Side-chain substitutions in a minibinder against a rhodanese domain

A binder at this site has to cover exposed hydrophobic side chains while accommodating the charged and polar groups that lie among them. The target is a rhodanese domain-containing protein from flowering plants (Mesangiospermae), and the binder is a helical miniprotein of 64 residues. All structures and binding outcomes here are computed predictions, with no experiment behind them.

Target sequence: MAGIIKPEDVVTVDVNVAKDLLASGSRYLDVRTAEEYNNGHVDNAVSVPYMFMTQQGRVKNPDFLPQVSLVCKREERLVVGCNIGGRAMKACVDLLNDGYQQVTRMGGGYTAWAESRQETNK

Starting binder sequence: DSVEEGERLMRYAFEIAPLPIEEFIRELRRRFPRFFSDYTERMLRRLFPYLHYEAMRARGLIPQ

Modelled complex:
Amino acid sequence: MAGIIKPEDVVTVDVNVAKDLLASGSRYLDVRTAEEYNNGHVDNAVSVPYMFMTQQGRVKNPDFLPQVSLVCKREERLVVGCNIGGRAMKACVDLLNDGYQQVTRMGGGYTAWAESRQETNK
Amino acid sequence: DSVEEGERLMRYAFEIAPLPIEEFIRELRRRFPRFFSDYTERMLRRLFPYLHYEAMRARGLIPQ
Repeated sequence: MAGIIKPEDVVTVDVNVAKDLLASGSRYLDVRTAEEYNNGHVDNAVSVPYMFMTQQGRVKNPDFLPQVSLVCKREERLVVGCNIGGRAMKACVDLLNDGYQQVTRMGGGYTAWAESRQETNK
Repeated sequence: DSVEEGERLMRYAFEIAPLPIEEFIRELRRRFPRFFSDYTERMLRRLFPYLHYEAMRARGLIPQ
């Protein structure tokens, strides 16, 4: 039986480390809703929502893993982010349990990333 | 390569998701003929209600 990945097993890094990972070839996987992505996102991010917004509230994307498999290979280095980090944590757990090998959560999510970009661009 | 095509397909799918489902599928098949498979079509049909709703909301075509 394969081991079960738990949230405490997920490596989390801050925005500065995430920037270094992306600069060295890691891909950014944005698991926010499509609406959030379109309102602003990390440059070159790949968008696969972990949850959809519906009339009944938020619902888990039933094809999250199949969608990721269309746009990412399992051996790729991935930095995963949402707005703050909750959806990204769940996504990382699911990815690692599905055999993705190098998955890192960006702590603080897009909120922290956007603040970092605004400070730099000033 | 094929993940780059998959990324382009999913990005375009969101752009055209306000279309009716059969036009949505037809346009994706037309635009990505080498990538578009029975597997991809079944997945897109399952996702369409969610993509459609979110795309309509994102464009202000339905209320929050």

The binder's first helix places Val3 and Glu7 against target Val71, and Phe14 against target Ala34. Its third helix runs from target Pro66 and Leu70, past Asp63, to the strand carrying Phe52 and Met53. Each design is made from the baseline, meaning the best design so far, and is compared with it. Substitutions always refer to the binder.

The first design combines p.Val3Met and p.Arg11Phe, and the takeaway is that predicted binding deteriorates sharply. In the baseline, Val3 rests on target Val71 and Cys72, while Arg11, further along the first helix, only grazes target Tyr37. The variant cannot be placed on the target with confidence. A longer side chain at position 3 may crowd the interface, or the loss of a charge at 11 may matter, but the two effects cannot be separated. Neither substitution is kept.

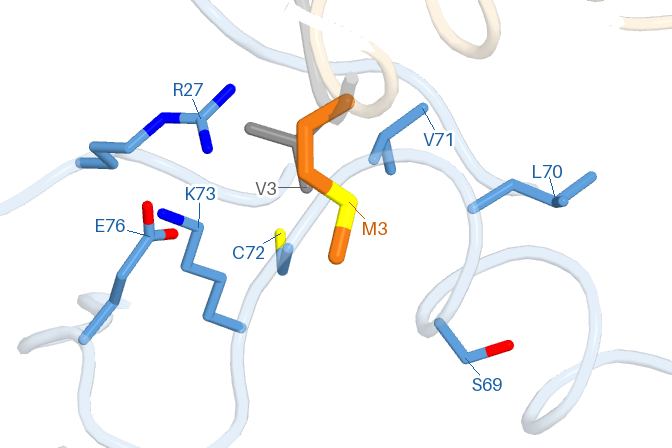
The p.Val3Met site near target Val71, Cys72 and Lys73, with the old side chain in gray, the new one in orange and target residues in blue. Throughout, dashed lines are the polar contacts of just the one model drawn; the text counts only contacts that most of the models share.

In silico, the p.Phe14Tyr variant's affinity improves over the baseline. Phe14, in the first helix, lies against target Ala34 and Asn38, whereas tyrosine retains only the Ala34 contact. The contacts therefore do not explain the gain, although a ring with a hydroxyl may suit these fairly polar surroundings. Tyr14 is carried forward.

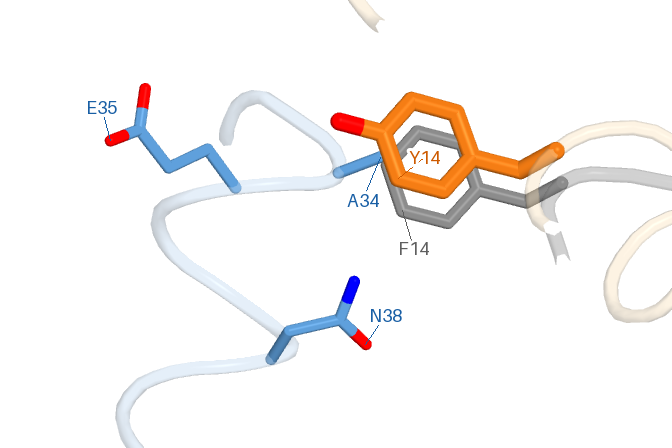
The p.Phe14Tyr substitution beside target Ala34, Glu35 and Asn38.

With p.Met43Ile in place, modelled binding is stronger than for the baseline. Methionine at this third-helix position spreads across target Asp63, Pro66, Gln67 and Leu70. Isoleucine touches just the two nonpolar members of that group, Pro66 and Leu70, and binder Tyr39 gains a hydrogen bond to target Ser69. A compact, less flexible side chain may seat the helix better despite its shorter reach. Ile43 joins the baseline.

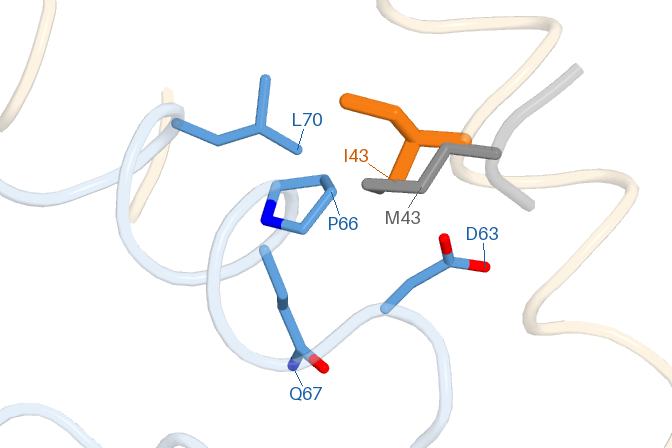
The p.Met43Ile substitution among target Asp63, Pro66, Gln67 and Leu70.

Given p.Tyr14Val and p.Ile43Trp, predicted binding drops steeply. The pair removes the ring that meets target Ala34 and puts a very bulky one where isoleucine fits against target Pro66 and Leu70. No reliable bound arrangement emerges. Overfilling position 43 is a plausible cause, but so is placing a short residue of low helix propensity at 14. The baseline keeps Tyr14 and Ile43.

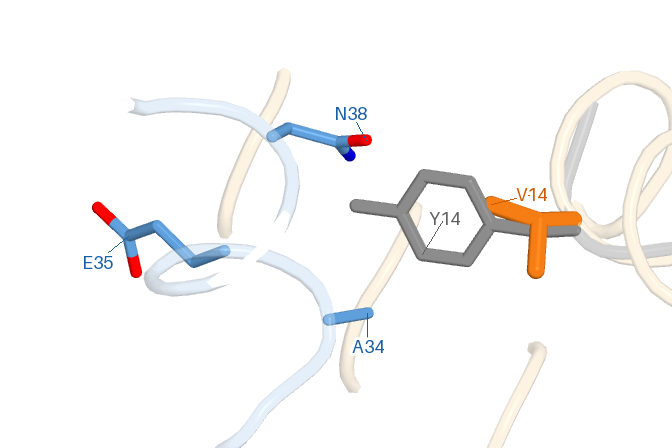
The p.Tyr14Val site near target Ala34, Glu35 and Asn38, with the variant laid onto the earlier design's pose.

The takeaway for p.Tyr39Arg is that computed binding improves. Tyr39, in the third helix, hydrogen-bonds to target Ser69 and leans on target Leu70. Arginine keeps the hydrogen bond and gives up the packing, while binder Asp1 gains a salt bridge to target Lys73. This suggests that position 39 can do without a ring, and part of the benefit may arise elsewhere in the interface. Arg39 is retained.

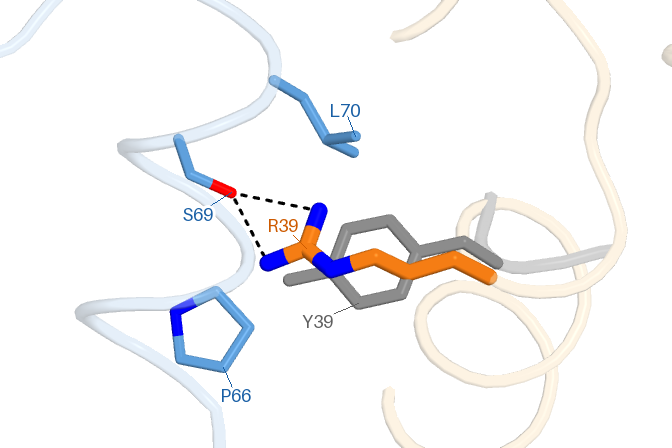
The p.Tyr39Arg substitution beside target Pro66, Ser69 and Leu70.

In silico, the affinity of the p.Leu47Ser design falls far below the baseline. Leu47 sits at the heart of the third helix's contact face, against target Phe52, Asp63 and Gln67. Serine forms hydrogen bonds to the latter two but no longer reaches Phe52. Those bonds, even with new packing by binder Met10 and Arg57, apparently cannot replace the hydrophobic contact, perhaps because they only stand in for bonds to water. Leu47 stays.

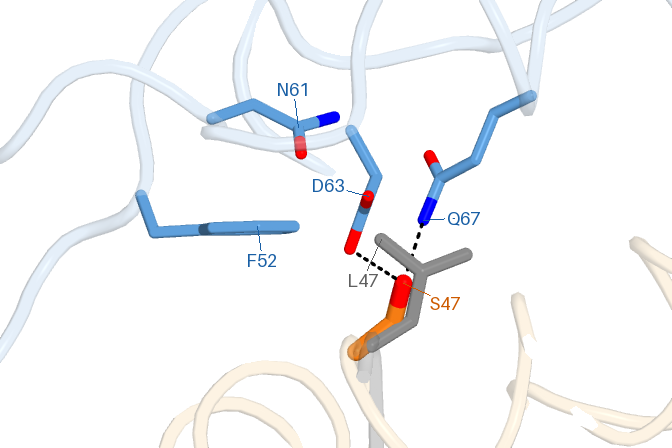
The p.Leu47Ser substitution among target Phe52, Asn61, Asp63 and Gln67.

With p.Met10Trp, binding is predicted to be weaker than for the baseline. Met10 extends from the first helix to target Gln67, and tryptophan reaches target Leu70 as well. Some packing is gained elsewhere, but binder Asp1 loses its salt bridge to target Lys73, Val3 leaves target Cys72, and Leu47 leaves Gln67. The large ring seems to win its extra contact by shifting the rest of the interface, and it is not adopted.

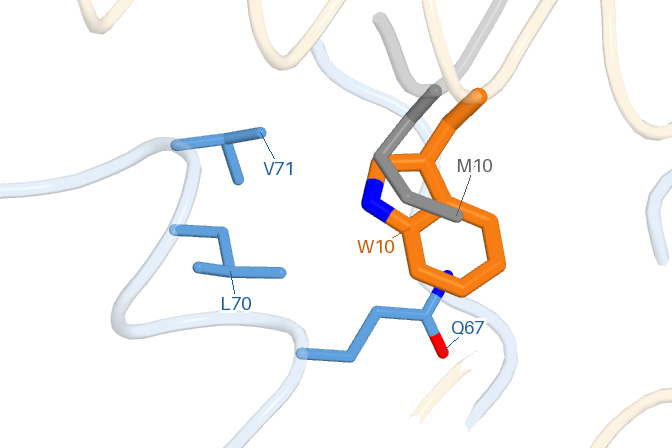
The p.Met10Trp substitution near target Gln67, Leu70 and Val71.

Expected binding, given p.Gly6Ala, drops heavily. Gly6, in the first helix, only brushes target Leu70 and Val71, yet adding a methyl group leaves the model without a dependable complex. Alanine normally stabilizes a helix relative to glycine, so the likelier problem is a lack of room where binder and target helices approach each other. Gly6 remains.

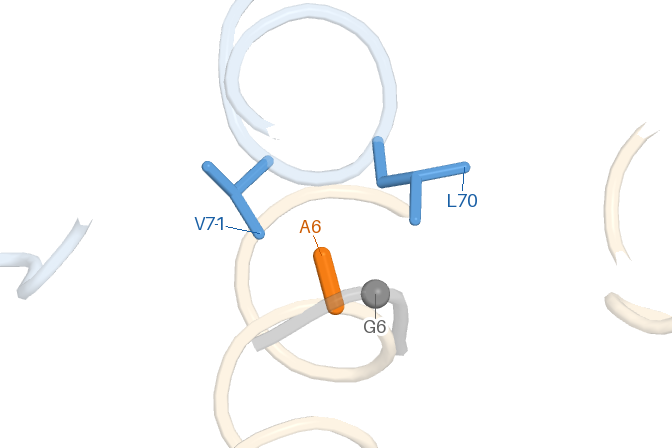
The p.Gly6Ala site facing target Leu70 and Val71, with the variant laid onto the earlier design's pose.

For p.Leu47Arg together with p.Tyr50Met, the takeaway is that predicted binding deteriorates severely. Both original residues lie against target Phe52, and Tyr50 also covers target Thr54, Val59 and Pro62. The variant's placement is too uncertain to interpret. Bringing a charge into this patch while removing an aromatic ring probably spoils its packing, though neither change can be blamed alone. Both are discarded.

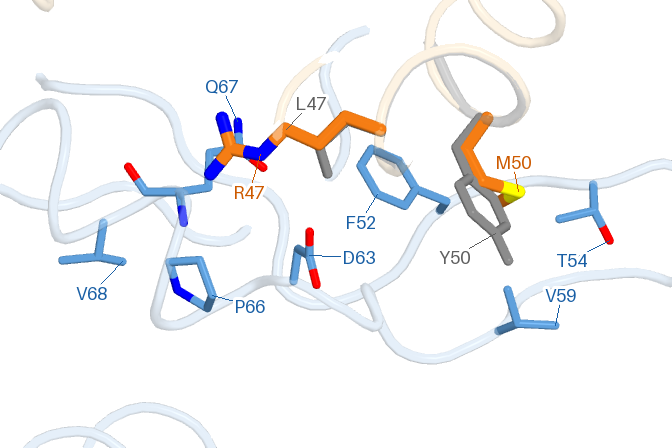
The p.Leu47Arg and p.Tyr50Met sites near target Phe52, Thr54, Val59 and Asp63, with the variant laid onto the earlier design's pose.

In silico, the p.Ile43Leu variant's affinity is on par with the baseline. Leucine preserves the contacts with target Pro66 and Leu70 and adds target Asp63. Binder Met10 now reaches Leu70, while Arg39 loses its hydrogen bond to target Ser69 and Leu47 loses Asp63. These changes appear to balance, suggesting that either aliphatic isomer fits. The baseline keeps Ile43.

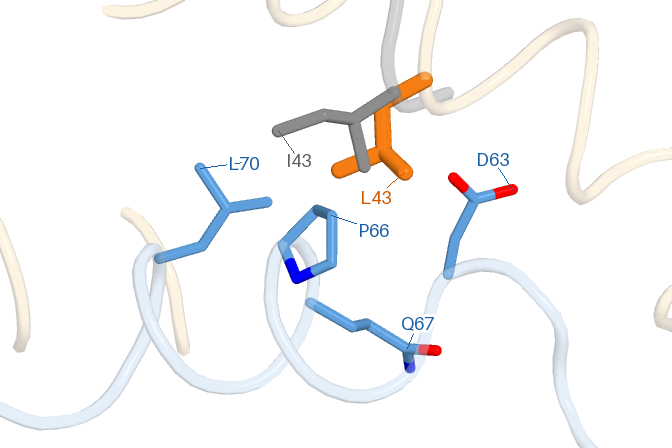
The p.Ile43Leu substitution among target Asp63, Pro66, Gln67 and Leu70.

With p.Glu7Arg and p.Thr40Val in place, computed binding is stronger than for the baseline. Glu7 forms a salt bridge with target Arg27, so arginine brings like charges together. In return it makes a salt bridge to target Glu76 and a hydrogen bond to the backbone of target Val71, while still resting on Val46 and Val71. Binder position 40 only skims target Leu70 as either threonine or valine. The visible changes are at position 7, but no design isolates either substitution, so the credit belongs to the pair. Both are carried forward.

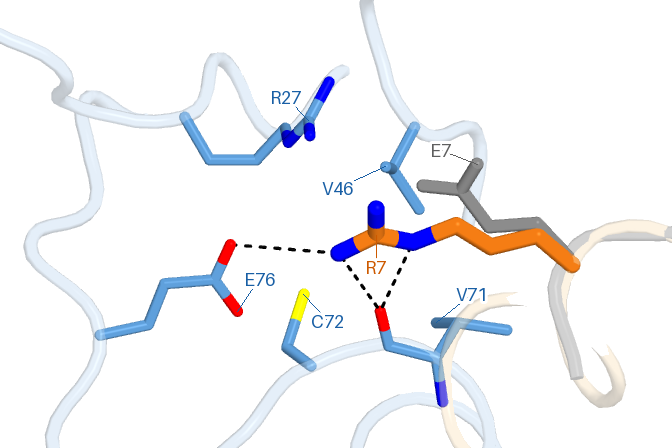
The p.Glu7Arg substitution among target Arg27, Val46, Val71 and Glu76.

Modelled binding drops given p.Phe35Leu and p.Glu54Asn. Phe35 reaches from a binder loop to target Leu70, whereas leucine finds no lasting contact. In the third helix, Asn54 preserves the glutamate's hydrogen bond to the backbone of target Met53, but its packing moves from target Phe52 to Met53. Reduced coverage of either Leu70 or Phe52 could account for the decline. Phe35 and Glu54 stay.

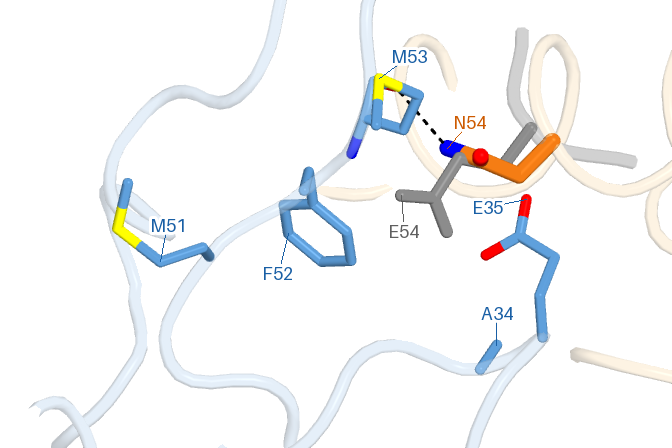
The p.Glu54Asn substitution near target Ala34, Phe52 and Met53.

The takeaway for p.Tyr53Leu is that predicted binding deteriorates. Tyr53, toward the end of the third helix, lies across target Met53, Thr54 and Gln55, while leucine touches only Thr54. A broad ring seems better able to span this stretch than a branched aliphatic group. The baseline is unchanged.

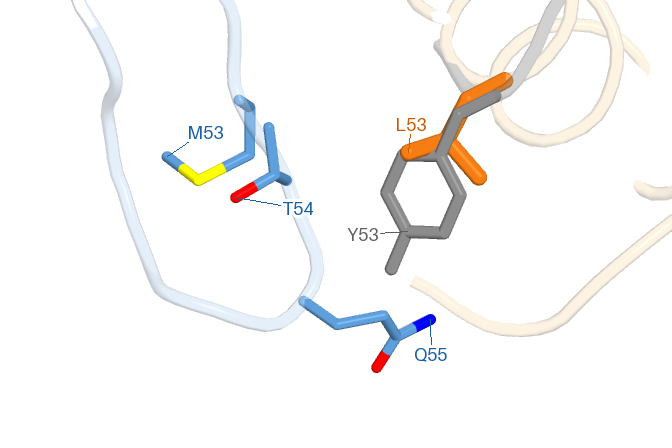
The p.Tyr53Leu substitution beside target Met53, Thr54 and Gln55.

In silico, the design with p.Val3Pro and p.Arg7Glu declines in affinity relative to the baseline. Proline keeps the valine's contacts with target Val71 and Lys73 but loses Cys72, and the salt bridge from binder Asp1 disappears. Glu7 pairs with target Arg27 again, giving up the links to target Glu76 and the Val71 backbone. This is consistent with a preference for Arg7, but proline could also be reshaping the start of the helix. Neither substitution is kept.

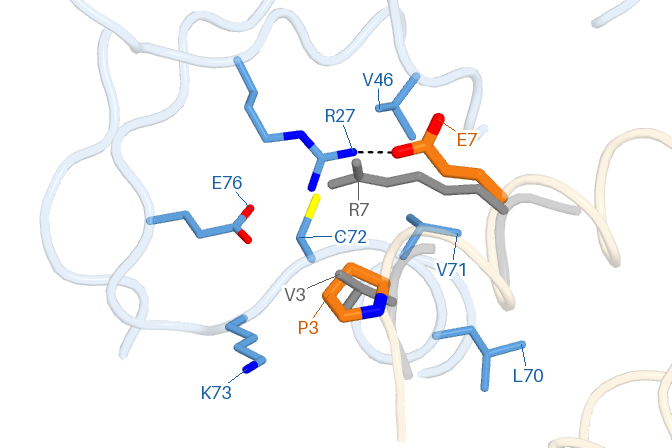
The p.Val3Pro and p.Arg7Glu substitutions near target Arg27, Val71, Cys72, Lys73 and Glu76.

With p.Gly6Asp in place, expected binding is far weaker than for the baseline. Aspartate presses on target Val71 where glycine hardly makes contact, and the first helix changes partners. Binder Val3 moves from target Cys72 and Lys73 to Arg27, and Asp1 loses its salt bridge. Together with the alanine result, this suggests that even a small side chain obstructs the close approach, with charge a possible further cost. Gly6 is retained.

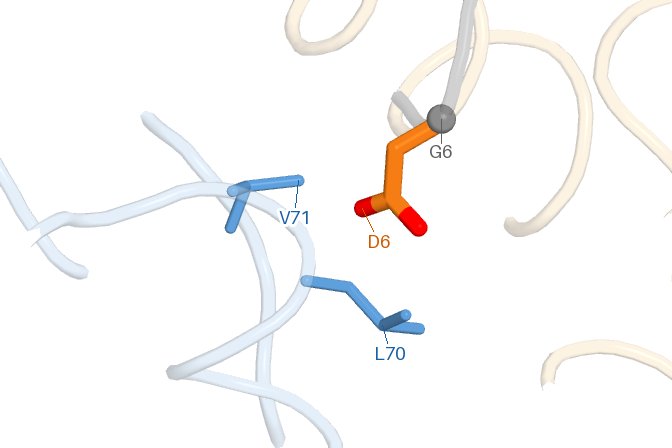
The p.Gly6Asp site facing target Leu70 and Val71, with the old binder laid onto the new pose.

Predicted binding, given p.Met10Gln, drops sharply. Methionine's packing against target Gln67 gives way to glancing contacts with target Val46, Ser47, Val48, Gln67 and Val71. Glutamine is similar in length, but its amide may be poorly satisfied in these partly nonpolar surroundings. Since tryptophan also fares worse, the position seems to need both moderate size and hydrophobicity. Met10 stays.

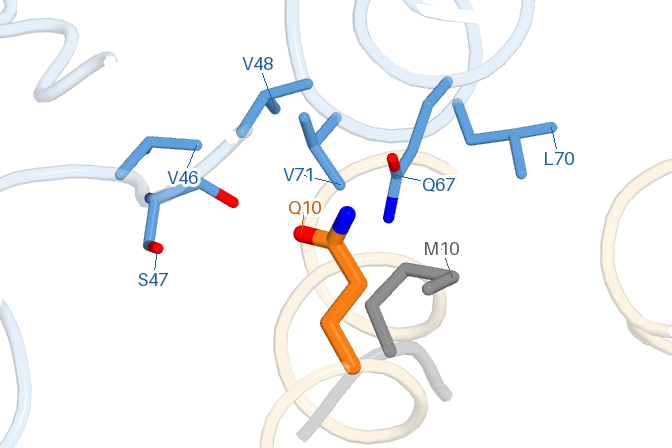
The p.Met10Gln substitution among target Val46, Ser47, Val48, Gln67 and Val71.

For p.Tyr50His, the takeaway is that computed binding deteriorates. Tyrosine covers target Phe52, Thr54, Val59 and Pro62, and histidine retains only Phe52. Binder Leu51 also loses Phe52, and Asp1 and Leu47 give up contacts, although Tyr14 gains a hydrogen bond to target Asn38. The smaller, more polar ring probably leaves this patch underfilled, and it is not adopted.

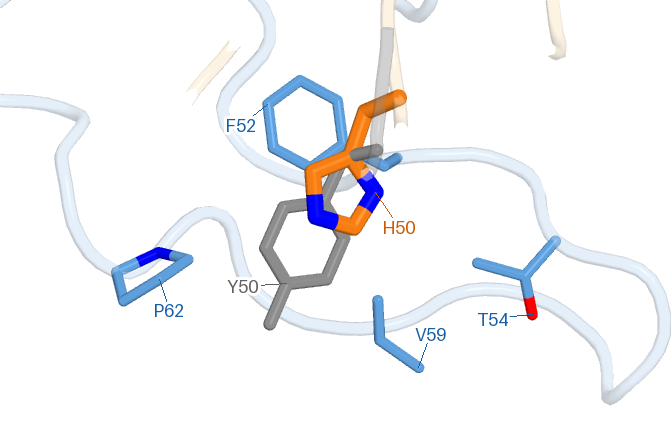
The p.Tyr50His substitution among target Phe52, Thr54, Val59 and Pro62.

In silico, the p.Tyr53Met variant's affinity declines relative to the baseline. Methionine holds none of the tyrosine's contacts with target Met53, Thr54 and Gln55, and binder Glu54 slips off target Phe52. As with leucine here, hydrophobicity alone appears insufficient, which points to the shape and reach of the ring. Tyr53 remains.

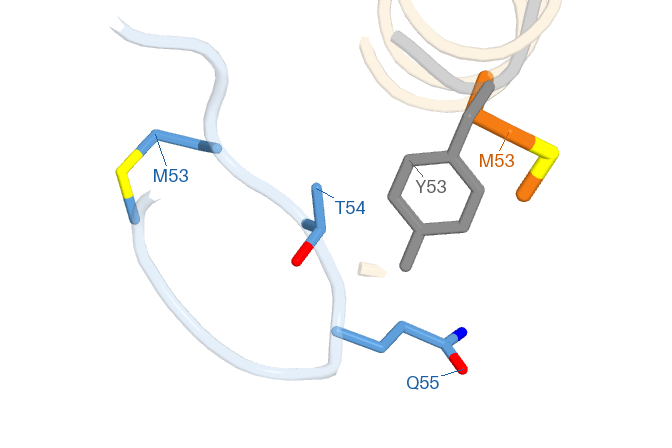
The p.Tyr53Met substitution beside target Met53, Thr54 and Gln55.

The best design overall carries p.Glu7Arg, p.Phe14Tyr, p.Tyr39Arg, p.Thr40Val and p.Met43Ile. It is predicted to bind far better than the starting design, and its interface is modelled with confidence.

Final binder sequence: DSVEEGRRLMRYAYEIAPLPIEEFIRELRRRFPRFFSDRVERILRRLFPYLHYEAMRARGLIPQ

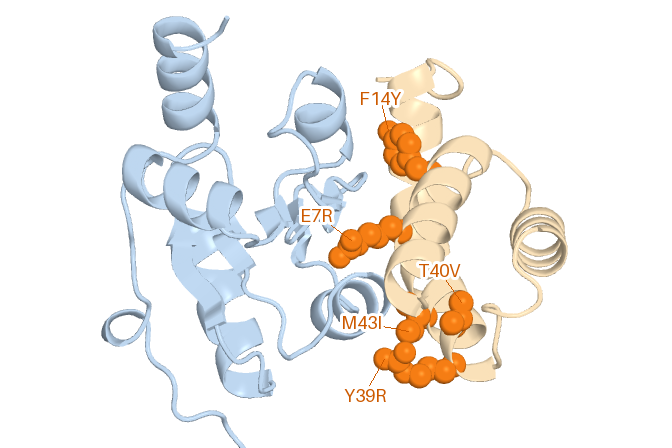
The whole final complex, with the target in pale blue, the binder in pale orange and the side chains that differ from the start as orange spheres.

The predictions favor a binder that covers two hydrophobic areas of the target with closely fitting side chains. Around target Phe52, they favor leucine at binder position 47 and tyrosine at 50, supported by Leu51, with Tyr53 spanning the adjoining stretch and Glu54 bonding to the target backbone. Around target Pro66, Leu70 and Val71, they favor isoleucine or leucine at 43, methionine nearby at 10, and glycine at 6, where the absence of a side chain seems essential. Binder Val3 and Phe35 add to this cover, though each is changed only alongside another substitution.

At the margins, the predictions favor side chains with polar tips: binder Tyr14, Arg39 toward target Ser69, and Arg7, accompanied by Val40, toward target Glu76 and the Val71 backbone. Binder Asp1 pairs with target Lys73 in the best model. The changes to avoid are adding a side chain at 6, putting polar residues at 10 or 47, enlarging 10 to tryptophan, and replacing the tyrosines at 50 and 53 with smaller groups. Tryptophan at 43 is also suspect, on the evidence of a paired substitution only.